# Mutating a nanobody against the antiterminator Rof

The target is Rof, a transcriptional antiterminator from Gammaproteobacteria: MSSNDYQPISCDLHSEYELLAMHRKPVTVQYLDDQGAEQHFQGIIKDLVTRDGAEYMQLEGEDGTLEVRLDRIERVRKH

The starting binder is a nanobody (VHH): QVQLQESGGGLVQAGGSLRLSCAASGHTEFIAAMGWFRQAPGKEREFVGAISWDGGNSSYADSVKDRFTISRDNAKNTVYLEMNNLKPEDTAVYYCAAEDFLSLHWGDIELYAYWGQGTQVTVSS

In silico complex, binder last:
């Protein structure tokens, strides 16, 4: 694994995230931060990127931007 | 509010086929996935399979994955369960369910917020 603890999500779930990004669907993302605490972010998925052997979701919202590793995302809800 | 209505249940001989339908109405824009559960007399409600609303990705319980197929008709807000090679142990009330988020936990009954009333499927030997 190119990142020590990164666990790839399934291709099916990745494709679901791609559709949300493509259609610019507003979402709320529930994710775990670096300390393992649950966090929420509301926004639009701008891109899915690969960097250093891990995959990330990039979001923009009213409260700024977020980049979160895909394996730390617990739930994505559409608005 | 999302409302779900199942149809298509009935009596069928072992080895036969049935197609169940689940029509969604109301605020269907909130649906992320729809699933089928079933409950036989005296047993707990169990996962049968699910399909994602936008991407059309599906997952099935091991006991049915070679015999059952889930599909959807976006224009009708309807999900189908095509059941083939039916066995007496498939006898149950079949429930349609919907969840409003994407996750990896397709079979977790507690994640489904909306439920239909159920339709009886009876498979005679």
């Amino acid at each position: 694994m190119s990142s020590n603890d990164y666990q790839p999500i399934s291709c099916d779930l990745h494709s679901e995230y791609e559709l949300l990004a493509m259609h610019r669907k507003p979402v709320t993302v529930q994710y775990l931060d670096d300390q393992g605490a649950e966090q929420h972010f509301q926004g639009i998925i701008k891109d899915l990127v690969t960097r250093d052997g891990a995959e990330y979701m990039q979001l923009e919202g009213e409260d700024g931007t977020l980049e979160v590793r895909l394996d730390r995302i617990e739930r994505v809800r559409k608005h | 509010q999302v409302q779900l209505q199942e149809s298509g249940g009935g009596l069928v001989q072992a080895g036969g086929s049935l197609r169940l339908s689940c029509a969604a109405s109301g605020h269907t824009e909130f649906i992320a996935a729809m699933g089928w559960f079933r409950q036989a007399p005296g047993k707990e409600r169990e996962f049968v399979g699910a399909i994602s609303w936008d991407g059309g990705n599906s997952s099935y319980a091991d006991s049915v994955k070679d015999r059952f197929t889930i599909s959807r008709d976006n224009a009708k807000n309807t999900v189908y369960l095509e059941m083939n090679n039916l066995k007496p142990e498939d006898t149950a009330v079949y429930y349609c369910a919907a969840e409003d988020f994407l996750s990896l936990h397709w079979g977790d009954i507690e994640l489904y917020a909306y439920w239909g009333q159920g339709t009886q499927v009876t498979v005679s030997s």

The site on Rof includes a helix carrying Asp12, Leu13, Glu16 and Tyr17, and a largely basic strand running from Arg75 to Lys78. The binder's CDR1 loop meets the end of that strand, while CDR2 and CDR3 reach both helix and strand. Residues are numbered sequentially along each chain, without an antibody numbering scheme.

All structures and outcomes here are computed predictions, and no binding has been measured. Each step mutates the incumbent, the best binder design so far.

## Asp100→Asn

Briefly, what does Asp100→Asn do for binding? It has essentially no predicted effect, so the incumbent stays.

In CDR3, Asp100 forms a salt bridge with target Arg77. Neutral asparagine loses the bridge but still rests against Arg77, and adds a main-chain hydrogen bond with target Lys78. The changes may offset each other.

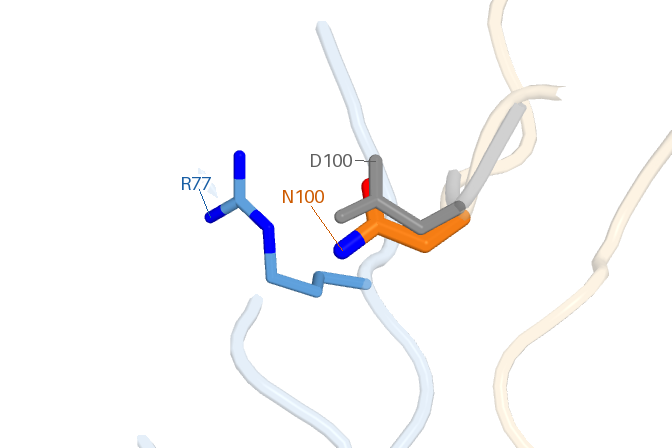
Asp100→Asn, with the old side chain in gray, the new one in orange and target Arg77 in blue. Each close-up shows one of several predicted models, with close polar atoms joined by dashes; the text goes by what most predictions agree on, which may be fewer bonds.

## Phe30→Gln, Leu102→Lys and Leu104→Phe

Should this trio be considered a gain-of-binding variant? No, it loses predicted binding.

In the incumbent, Phe30 of CDR1 lies against target His79. In CDR3, Leu102 meets target Glu16 and Tyr17, and Leu104 meets target Leu13. The variant cannot be placed reliably. Making two hydrophobic contact residues polar may be costly, but no single mutation can be blamed.

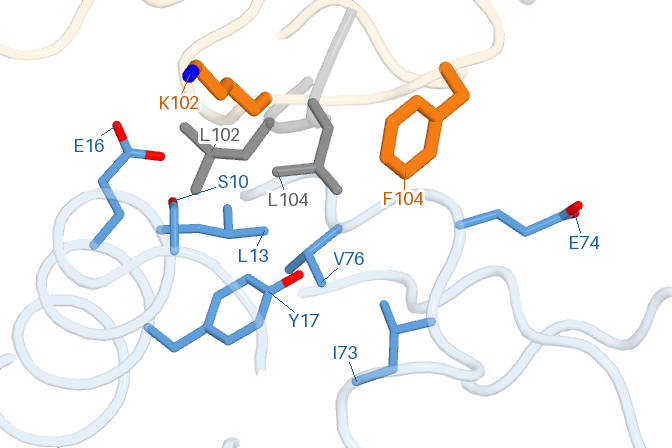
Leu102→Lys and Leu104→Phe, with target Leu13, Glu16, Tyr17 and Val76.

## Ala32→Thr, Asp54→Val and Leu102→Phe

Is this variant worth pursuing for binding? No, it is predicted to bind worse.

Ala32 in CDR1 only grazes target Lys78, whereas Asp54 in CDR2 forms a salt bridge with it. Valine cannot keep that bridge, and phenylalanine may be too bulky for Leu102's place against the helix. With no dependable pose, both ideas remain inferences.

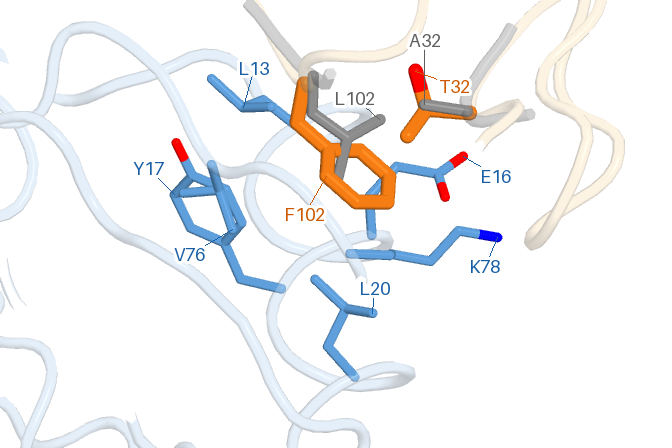
Leu102→Phe and Ala32→Thr, with target Glu16, Tyr17, Val76 and Lys78.

## Phe101→Tyr

In short, how does Phe101→Tyr affect binding? It improves predicted binding, and the variant becomes the incumbent.

Either ring at this CDR3 position lies against target Arg75 and Arg77, whose flat charged groups suit aromatic partners. Nearby, binder Leu102 gains packing with target Val76, while binder Asp100 loses its packing with Arg77. The added hydroxyl shows no hydrogen bond, so the benefit may come from a small shift of the loop.

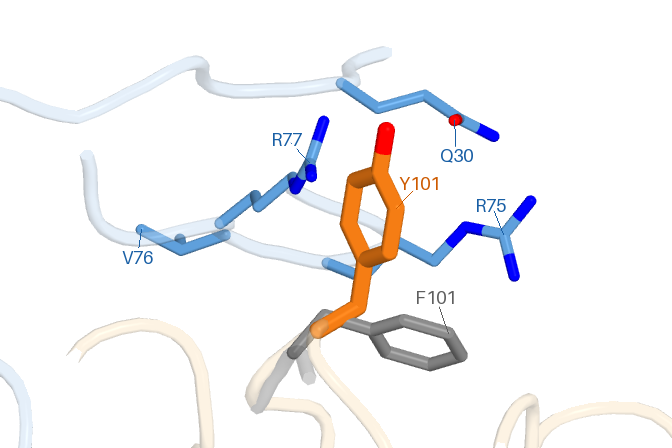
Phe101→Tyr, with target Gln30, Arg75, Val76 and Arg77.

## Leu102→Ile

Should Leu102→Ile count as a gain-of-binding mutation? No, modelled binding falls, and leucine stays.

Leu102 nestles against target Glu16, Tyr17 and Val76, and its backbone hydrogen-bonds to that of Val76. The isoleucine variant finds no convincing pose. Isoleucine is equally large and also hydrophobic, but branches nearer the backbone, which suggests that shape matters here.

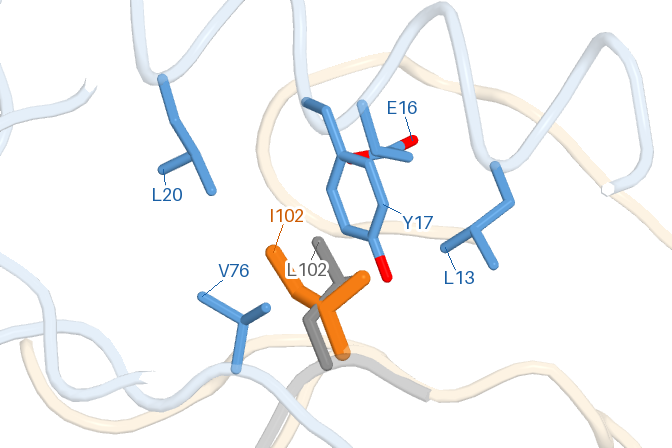
Leu102→Ile, with target Leu13, Glu16, Tyr17, Leu20 and Val76.

## Gly55→Asp

What does Gly55→Asp do to binding? It severely impairs predicted binding and is dropped.

Gly55 in CDR2 hydrogen-bonds through its backbone to target Glu16. The variant's placement is uncertain, but a carboxylate so near that acidic residue would plausibly be repelled.

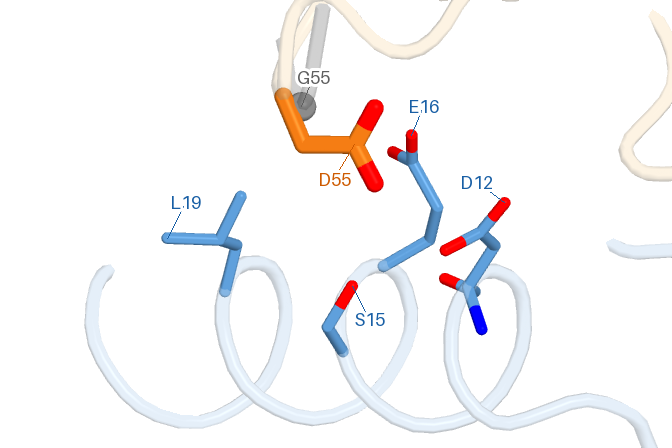
Gly55→Asp laid onto the incumbent's pose, with target Asp12, Ser15, Glu16 and Leu19.

## Asp54→Phe, Asn57→His and Tyr101→Ser

Is this combination worth pursuing? No, it is expected to bind far worse.

It removes the charge that pairs with target Lys78 and the ring that covers target Arg75 and Arg77. It also replaces Asn57 of CDR2, which hydrogen-bonds to target Glu16 and the backbone of target Asp12. No reliable complex emerges, perhaps because helix and strand contacts are disturbed together.

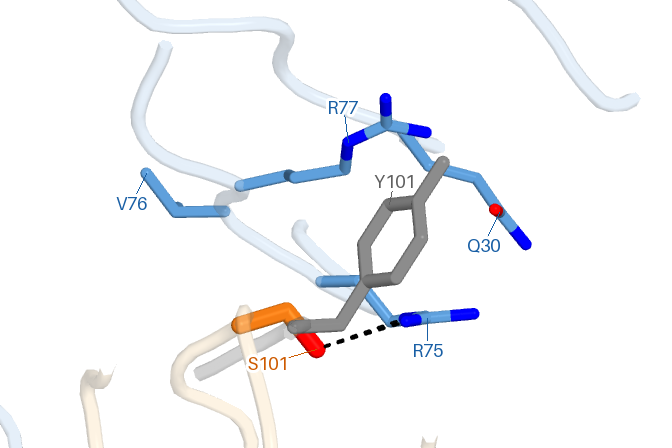
Tyr101→Ser, with target Gln30, Arg75, Val76 and Arg77.

## Glu29→Ser, Ser52→Leu and Tyr101→Phe

Should this set be considered a gain for binding? No, the predicted loss is large.

Glu29 in CDR1 hardly reaches target Lys78, while Ser52 in CDR2 hydrogen-bonds to target Glu16. Tyr101→Phe undoes the earlier gain, and leucine may add to the damage by crowding Glu16 with nonpolar bulk. There is no trustworthy pose to confirm this.

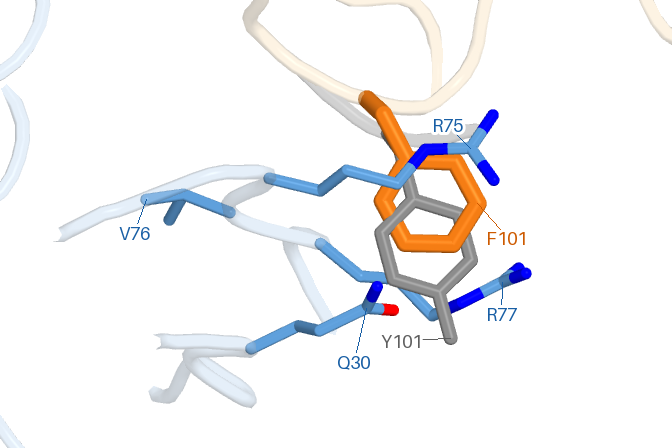
Tyr101→Phe, with target Gln30, Arg75, Val76 and Arg77.

## Gly55→Glu

Is the Gly55→Glu variant worth pursuing for binding? No, its computed binding is far worse.

Glycine's backbone bond to target Glu16 again gives way to an uncertain pose. Glutamate reaches farther than aspartate yet also fares badly, supporting the inference that negative charge is unwelcome here.

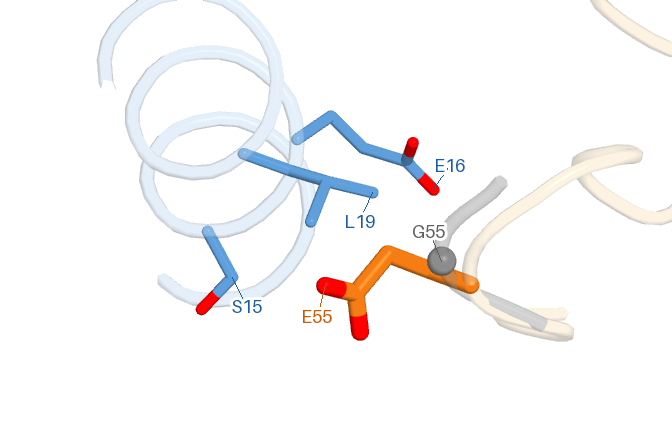
Gly55→Glu, with target Ser15, Glu16 and Leu19.

## Tyr101→Phe, Leu104→Glu and Leu111→Glu

Briefly, what do these CDR3 mutations do for binding? They improve it in the prediction, and all three carry forward.

Leu104 lies against target Asp12 and Leu13. Glu104 keeps the Leu13 contact, reaches target Ile9, and hydrogen-bonds to the side chain and backbone of target Ser10. Leu111 merely brushes target Arg75, whereas Glu111 forms a salt bridge with it.

Phe101 still covers both target arginines, though binder Leu102 loses its packing with target Val76. Since tyrosine is the better ring when changed alone, the gain probably comes from one or both glutamates.

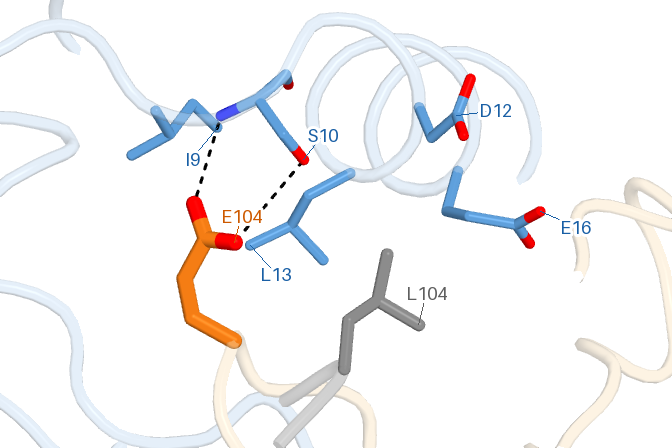
Leu104→Glu, with target Ile9, Ser10, Asp12 and Leu13.

## Ser52→Gly, Asp54→Glu and Phe101→Asp

Should this be considered a gain-of-binding variant? No, predicted binding drops sharply.

Gly52 loses serine's hydrogen bond to target Glu16. Yet Glu54 keeps the bridge to target Lys78 and adds contacts with target Glu16, Leu19, Leu20 and His23, while Asp101 forms salt bridges with target Arg75 and Arg77. These contacts do not explain the drop. Possibly charge pairing is a poor substitute for the ring's broad surface.

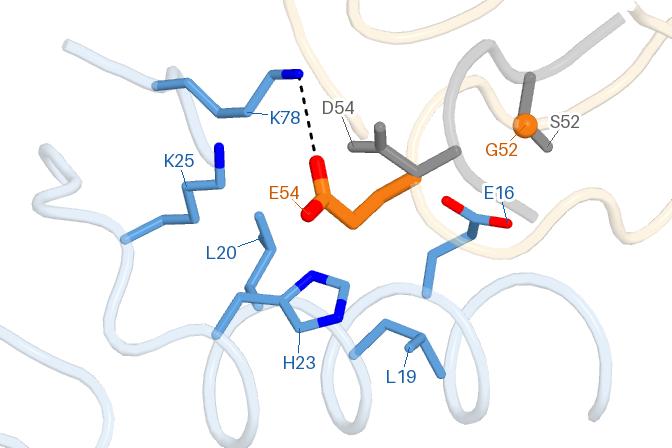
Asp54→Glu and Ser52→Gly, with target Glu16, Leu19, Leu20, His23 and Lys78.

## Gly55→Lys, Phe101→Leu and Ser103→Thr

Is this trio worth taking further? No, it is predicted to bind far worse.

Lysine puts a long side chain where glycine approaches target Glu16, and leucine removes the ring from target Arg75 and Arg77. Ser103 in CDR3 only skims target Leu13, Glu74 and Arg75. The variant has no well-defined pose, and the three effects cannot be separated.

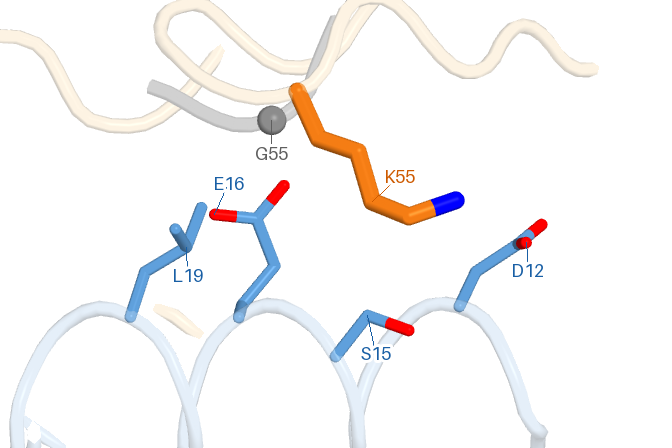
Gly55→Lys, with target Asp12, Ser15, Glu16 and Leu19.

## Gly55→Thr

In short, how does Gly55→Thr affect binding? It improves modelled binding and joins the incumbent.

Where glycine offers only a backbone hydrogen bond, threonine bonds to target Glu16 through its side chain and also rests against it. There is evidently room for a side chain, and a compact, neutral hydroxyl donor seems to suit the carboxylate.

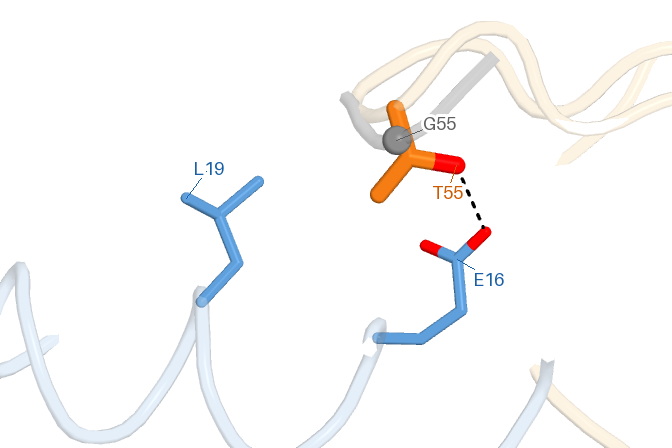
Gly55→Thr, with target Glu16 and Leu19.

## Phe101→Tyr, Glu104→Arg and Ala113→Gly

Should these mutations count as a gain for binding? No, together they lose predicted binding.

Tyr101 keeps the ring's contacts with target Arg75 and Arg77. Arg104 leaves target Ile9, Ser10 and Leu13 to lie against target Asp71 and hydrogen-bond to its backbone. Position 113 in CDR3 has no lasting target contact before or after, though glycine could loosen the loop. The step does not isolate a cause.

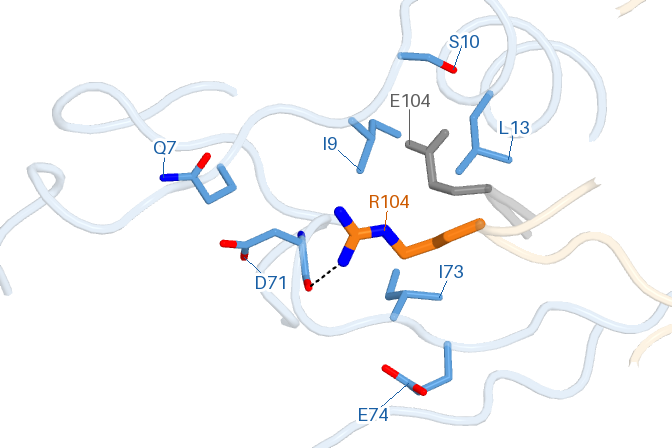
Glu104→Arg, with target Ile9, Ser10, Leu13 and Asp71.

## Ser52→Gly, Ser103→Phe and Glu104→Arg

Is this variant worth pursuing for binding? Yes, it is predicted to bind better, and it becomes the incumbent.

Arg104 again trades glutamate's contacts for packing with target Asp71, but now hydrogen-bonds to the backbone of target Gln7 and Pro8, whose carbonyls suit arginine's donor groups. Phe103, like serine, only grazes target Leu13 and Glu74.

In CDR2, Gly52 gives up the hydrogen bond to target Glu16, and binder Asn57 loses its bonds to target Ser15 and Glu16. Meanwhile binder Thr55 gains a backbone bond to Glu16 and packing with target Ser15 and Leu19. The loop may be settling differently, but the credit belongs to the combination.

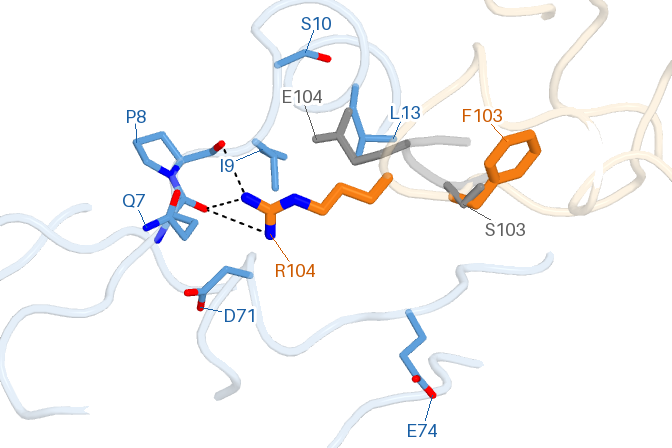
Glu104→Arg and Ser103→Phe, with target Gln7, Pro8, Leu13, Asp71 and Glu74.

## Arg104→Pro

Briefly, what does Arg104→Pro do for binding? Predicted binding is about unchanged, so arginine stays.

Proline gives up the contacts with target Gln7, Pro8 and Asp71 and leans on target Glu74 instead. Arginine's hydrogen bonds thus appear dispensable, perhaps because the new packing or a stiffer loop compensates.

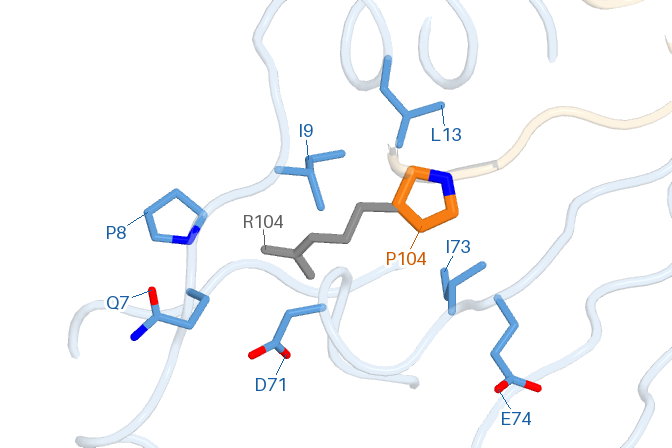
Arg104→Pro, with target Gln7, Pro8, Asp71 and Glu74.

## The final design

The best design overall is the last incumbent: QVQLQESGGGLVQAGGSLRLSCAASGHTEFIAAMGWFRQAPGKEREFVGAIGWDTGNSSYADSVKDRFTISRDNAKNTVYLEMNNLKPEDTAVYYCAAEDFLFRHWGDIEEYAYWGQGTQVTVSS

It carries Ser52→Gly, Gly55→Thr, Ser103→Phe, Leu104→Arg and Leu111→Glu. Its predicted binding is far better than the starting design's, and its interface is modelled with confidence.

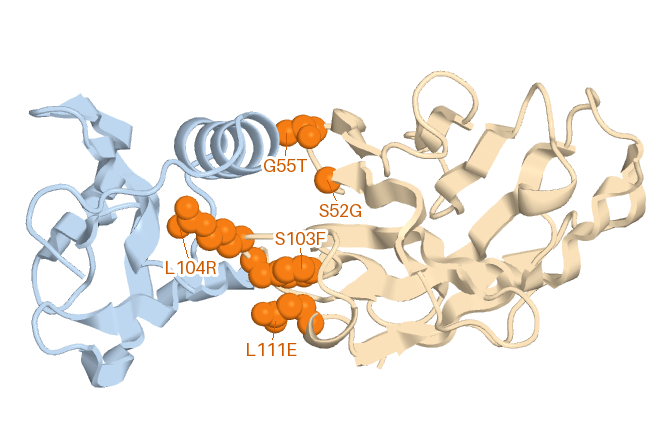
The final complex, with Rof in pale blue, the binder in pale orange and side chains that differ from the start as orange spheres.

## What Rof wants from a binder

The predictions favor a CDR3 with an aromatic ring at 101, against target Arg75 and Arg77, and leucine at 102, touching the helix while its backbone pairs with target Val76. Binder Trp106, never varied, adds packing against the helix.

At binder position 55 they favor threonine, small and neutral, hydrogen-bonding to target Glu16. Acidic residues sit well opposite the basic strand, with binder Asp54 at target Lys78 and binder Glu111 at target Arg75, although neither is tested alone. In CDR1, Phe30 and the backbone of Ile31 hold target His79 and Lys78, respectively. Binder position 104 is more permissive, accepting glutamate, arginine or proline depending on the surrounding mutations.

The predictions argue against acidic side chains at binder position 55, against replacing Leu102 even with isoleucine, and, on the evidence of combined mutations only, against losing the ring at 101. They also give no reason to treat extra salt bridges as sufficient for a better design.